Engineer: The target is a DRBM domain-containing protein from Stephania yunnanensis: MTMDETGVHKNLLQETAHRAGLNLPVYTTVRSSPDHLPVFTSTVELEDLKFNGAPAKTKKQAEKNAAMAAWAALKQRCSRWKVR

The starting minibinder is: PPLSEEEKREFARRIARRIVEEAKGYSLRDWLALLIKAFEEDELIDEEVYLMALDFLMEAIKAAKAAEQQ

Analyst: All structures and binding effects here are computed predictions, with no experimental test behind them.

Engineer: In the binder's second helix, A33 rests against target R77. What does A33Q do?

Analyst: It scores below the starting design. Glutamine keeps that contact and reaches target L74, but the longer side chain may fit poorly so close to the target.

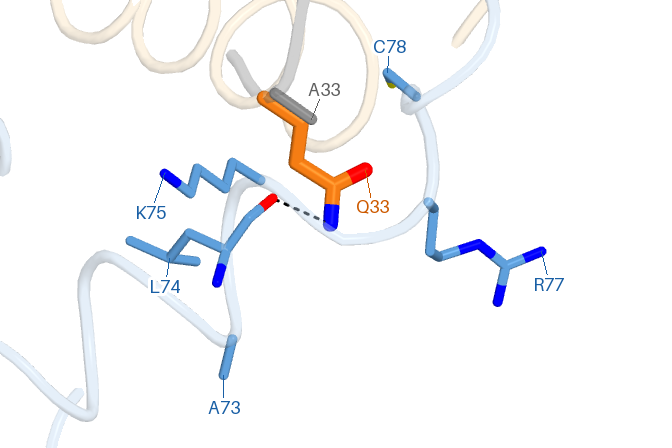
A33Q near target L74 and R77, with the old side chain gray, the new one orange and target residues blue. The close-ups each come from a single predicted structure, whose polar contacts are dashed; the text counts only contacts that most of the models share.

Engineer: And replacing the same alanine with serine, A33S?

Analyst: That scores above the start and becomes the running best. Serine still touches target R77 and hydrogen-bonds to the target backbone at L74, K75 and C78. A small hydroxyl probably suits the exposed backbone where this target helix ends.

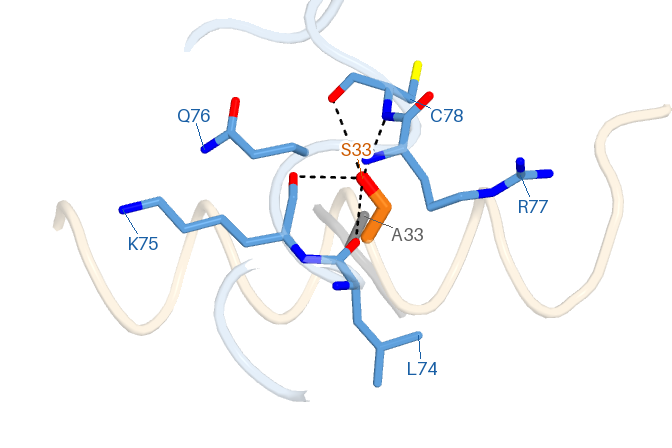
A33S beside target L74, K75, R77 and C78.

Engineer: Binder R18 hydrogen-bonds to the backbone of target R84, and binder L32 touches target T16. What about R18Q with L32Q?

Analyst: The design scores far below the running best and has no reliably predicted pose. Shortening the arginine or making the leucine polar could each be responsible.

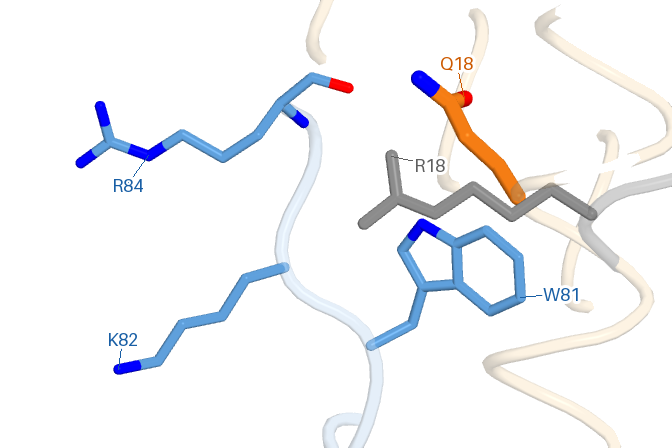
R18Q overlaid on the earlier pose, near target W81, K82 and R84.

Engineer: M58, in the binder's third helix, leans on target A20. How does M58N fare?

Analyst: Below the running best. Asparagine trades that contact for a hydrogen bond to the backbone of target R19, which apparently does not repay the lost nonpolar packing.

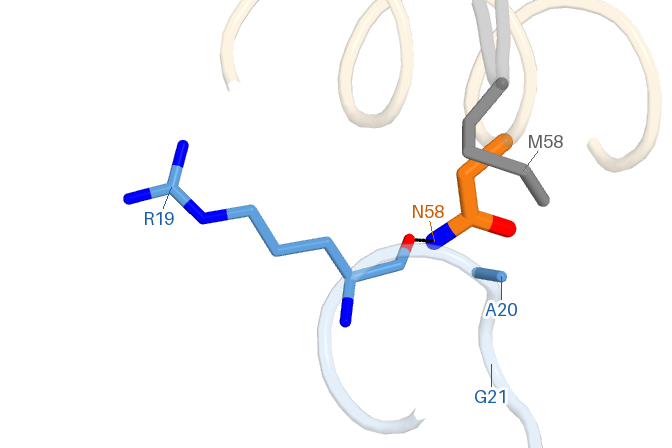
M58N beside target R19 and A20.

Engineer: K24 sits in a binder loop without lasting target contact. What happens with K24R?

Analyst: It scores about level with the running best and is not kept. Arginine preserves the charge and also finds no steady partner.

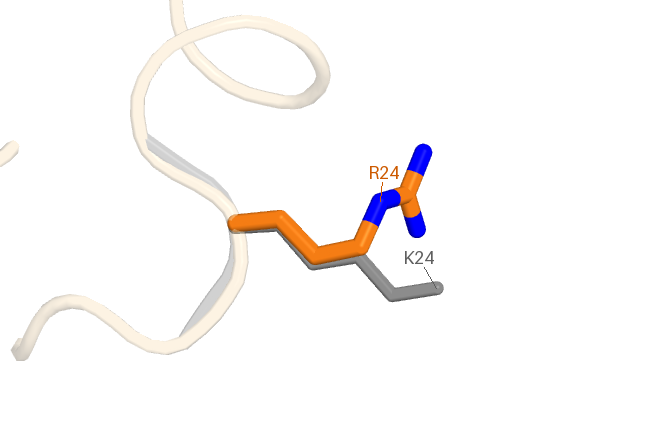
K24R with the old binder overlaid on the new pose and no target residue close enough to show.

Engineer: In the binder's third helix, L51 touches target E15 and R19, while D55 forms a salt bridge with that arginine. What about L51M plus D55E?

Analyst: Together they score below the running best. Those contacts survive, but position 51's backbone hydrogen bond to target R19 disappears, and binder Y50 leaves target L12. The longer, more flexible side chains may fit less precisely.

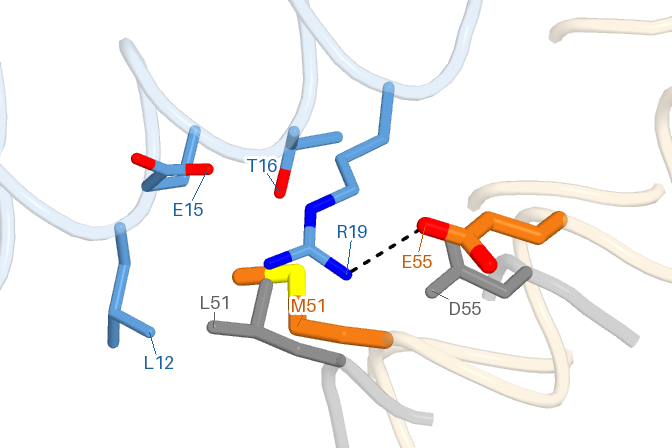
L51M and D55E near target E15 and R19.

Engineer: Binder W31, in the second helix, has no steady target contact. Suppose W31F accompanies M58N, which replaces the methionine against target A20?

Analyst: That scores far below the running best. F31 finds no stable contact, N58 again bonds to target R19's backbone, and binder D30 loses its salt bridge to target R77. Since M58N alone costs less, W31F probably adds harm, perhaps through the binder's own fold.

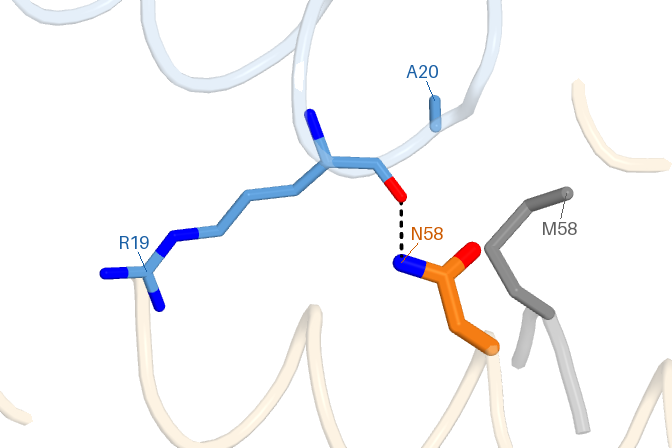
M58N in the paired design, beside target R19 and A20.

Engineer: E22, in the binder's first helix, lies against target W81. How does E22L compare?

Analyst: It scores below the running best. Leucine touches the same tryptophan, so the contacts leave this unexplained.

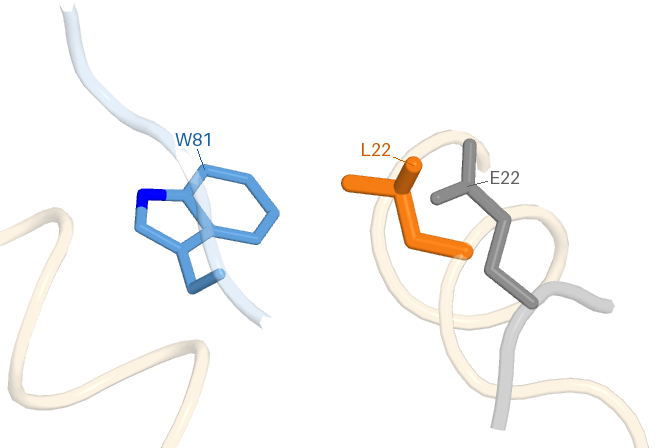
E22L beside target W81.

Engineer: Binder K37, in the second helix, touches target K75. What if K37L comes with R18Y, replacing the arginine bonded to target R84?

Analyst: The pair scores far below the running best. L37 touches target K75 and C78, but Y18 has no steady partner. Losing the hold on the target's tail is a plausible cause, though neither mutation is isolated.

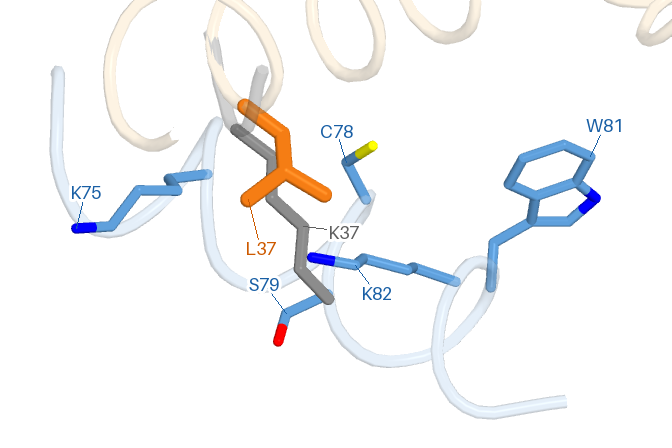
K37L near target K75 and C78.

Engineer: In the binder's second helix, R29 sits near target R77 and L34 touches target W81. What do R29S and L34I give?

Analyst: A design that scores above the running best, so both carry forward. S29 only grazes target R77, and I34 keeps the tryptophan contact. Relieving repulsion between two arginines may outweigh the loss of binder D30's salt bridge, but either mutation could contribute.

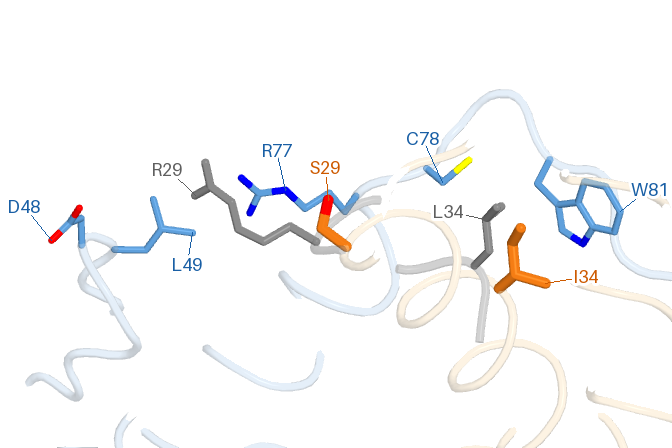
R29S and L34I near target R77, C78 and W81.

Engineer: Back to binder L32, against target T16. What about L32F?

Analyst: It scores far below the running best. The ring rests on target A20 instead, while neighboring binder S33 loses two hydrogen bonds to the target backbone. The extra bulk probably shifts the helix.

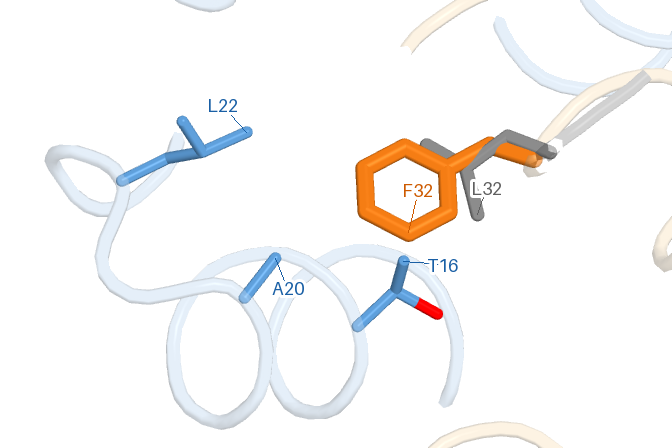
L32F near target T16, A20 and L22.

Engineer: Farther along that helix, binder E40 hydrogen-bonds to target W71 and forms a salt bridge with target K75. How does E40Y score?

Analyst: Far below the running best. Tyrosine touches both and hydrogen-bonds to target H9, but this seems a poor exchange for glutamate's two polar interactions.

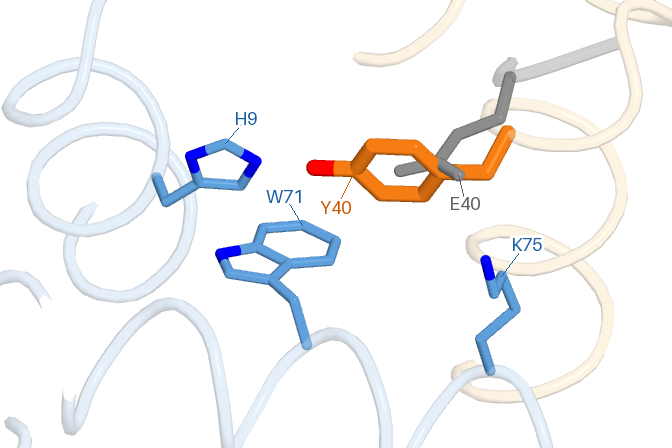
E40Y among target H9, W71 and K75.

Engineer: And E40L, at the same glutamate?

Analyst: This also scores far below the running best. Leucine lies against target W71 and K75, but its side chain cannot bond to either. Binder E41 takes over the salt bridge, suggesting that charge pairing nearby is not enough.

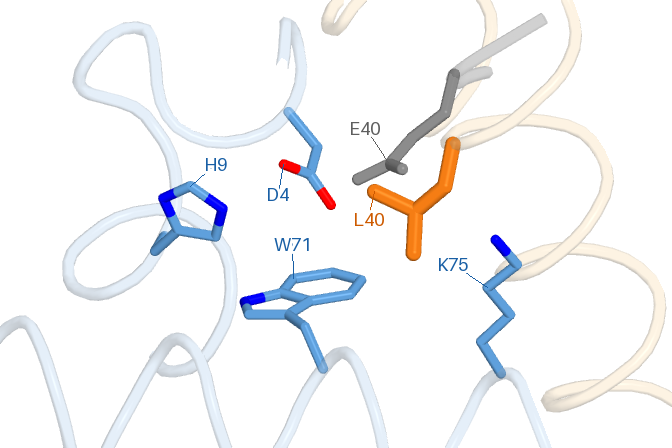
E40L near target W71 and K75.

Engineer: What about E40Q, which keeps the shape without the charge?

Analyst: Again the design scores far below the running best. Glutamine merely touches target K75, with no bond to target W71. All three replacements point to a need for the carboxylate itself.

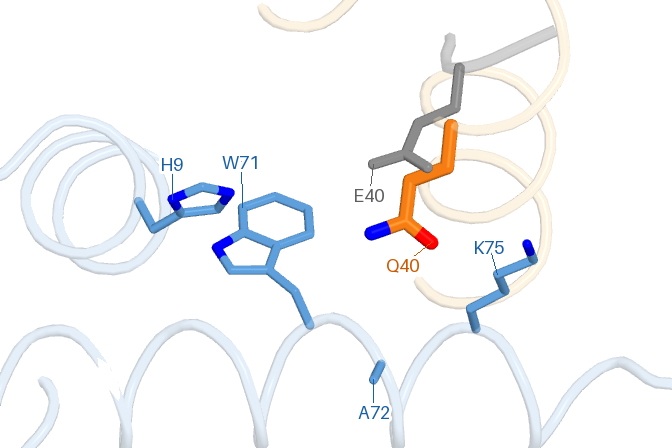
E40Q near target W71 and K75.

Engineer: Binder S29 grazes target R77, and binder I34 meets target W81. What comes of S29D with I34Y?

Analyst: They score far below the running best. D29 gains a salt bridge to target R77, and Y34 touches target C78 and W81, but binder E22 and A23 both lose that tryptophan. The large ring may disrupt the packing around it.

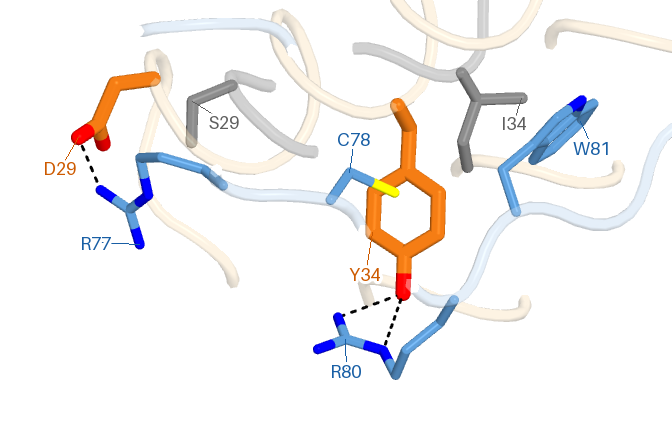
I34Y and S29D near target R77, C78 and W81.

Engineer: A23, in a binder loop, touches target W81. Binder K37 lies against target K75 and V83 and hydrogen-bonds to the backbone of target C78. What about A23S with K37R?

Analyst: The combination scores below the running best. S23 has no lasting contact, while R37 bonds to the target backbone at K75 and C78 but leaves target V83. Either loss of packing against the tail could explain the drop.

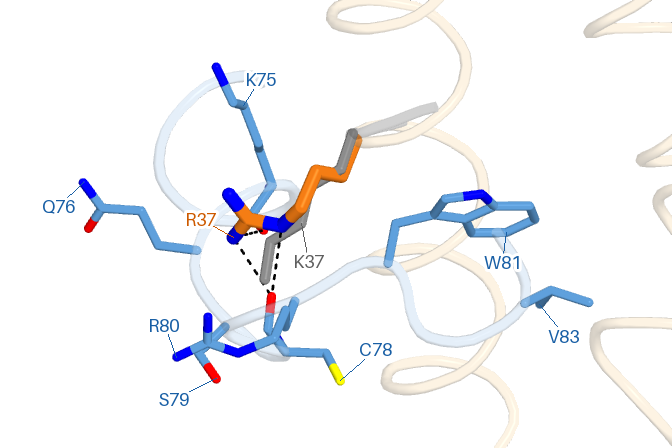
K37R near target K75, C78 and V83.

Engineer: And I34Y alone, replacing the isoleucine against target W81?

Analyst: It scores far below the running best, so tyrosine is enough to cause a large drop. It keeps the tryptophan contact, but binder E22 loses it, and binder Y26 leaves target C78 and R80. That fits crowding around the target's tail.

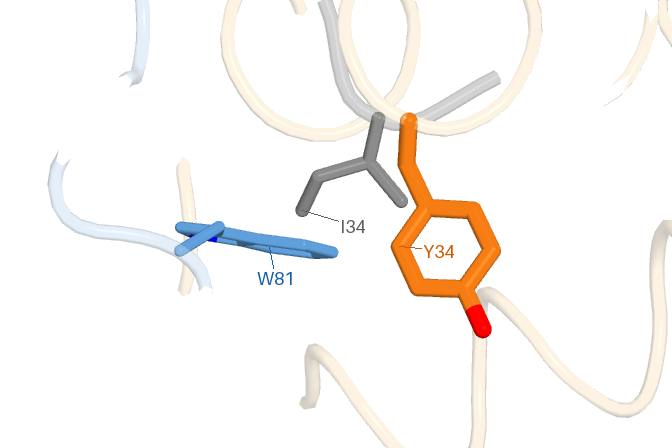
I34Y beside target W81.

Engineer: Binder S29 just brushes target R77. What does S29I do?

Analyst: It scores above the running best and is kept. Isoleucine sits more fully against target R77, binder D30 regains its salt bridge to that arginine, and binder L28 reaches target L22. Binder Y26 moves from target C78 and R80 to W81, and binder S33 gives up one backbone bond. An uncharged, nonpolar side chain probably suits the arginine's hydrocarbon stem.

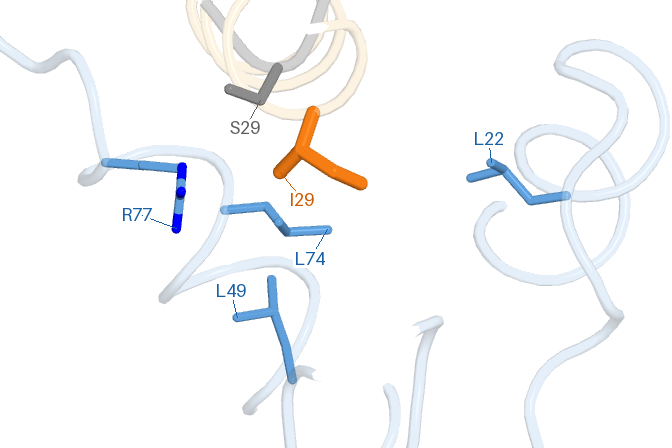
S29I near target L22, L49, L74 and R77.

Engineer: Which design is best overall?

Analyst: The one carrying A33S, L34I and isoleucine in place of the original R29. It scores far above the start, with a confidently predicted interface. Its sequence is: PPLSEEEKREFARRIARRIVEEAKGYSLIDWLSILIKAFEEDELIDEEVYLMALDFLMEAIKAAKAAEQQ

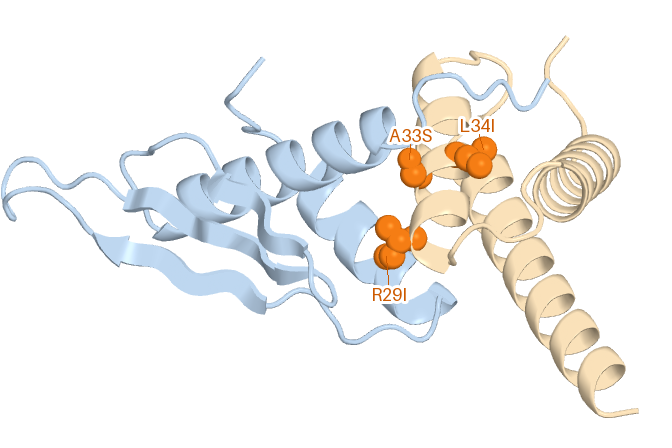
The final complex, with the target pale blue, the binder pale orange and side chains that differ from the start as orange spheres.

Engineer: What does this target want from a binder?

Analyst: Along the binder's second helix, the predictions favor isoleucine at 29 against target R77, a small hydroxyl at 33 for the target backbone, and glutamate at 40 beside target W71 and K75. Positions 32 and 34 suit medium-sized aliphatic side chains. Binder I36, F39 and Y50 also cover target W71, though no mutation tests them.

In the third helix, the predictions favor nonpolar M58 on target A20, with L51 and D55 at target R19. Binder R18, E22, A23 and K37 hold the target's tail, although only E22 is changed alone. They argue against aromatic rings at 32 or 34, glutamine at 33, asparagine at 58 and any loss of the carboxylate at 40.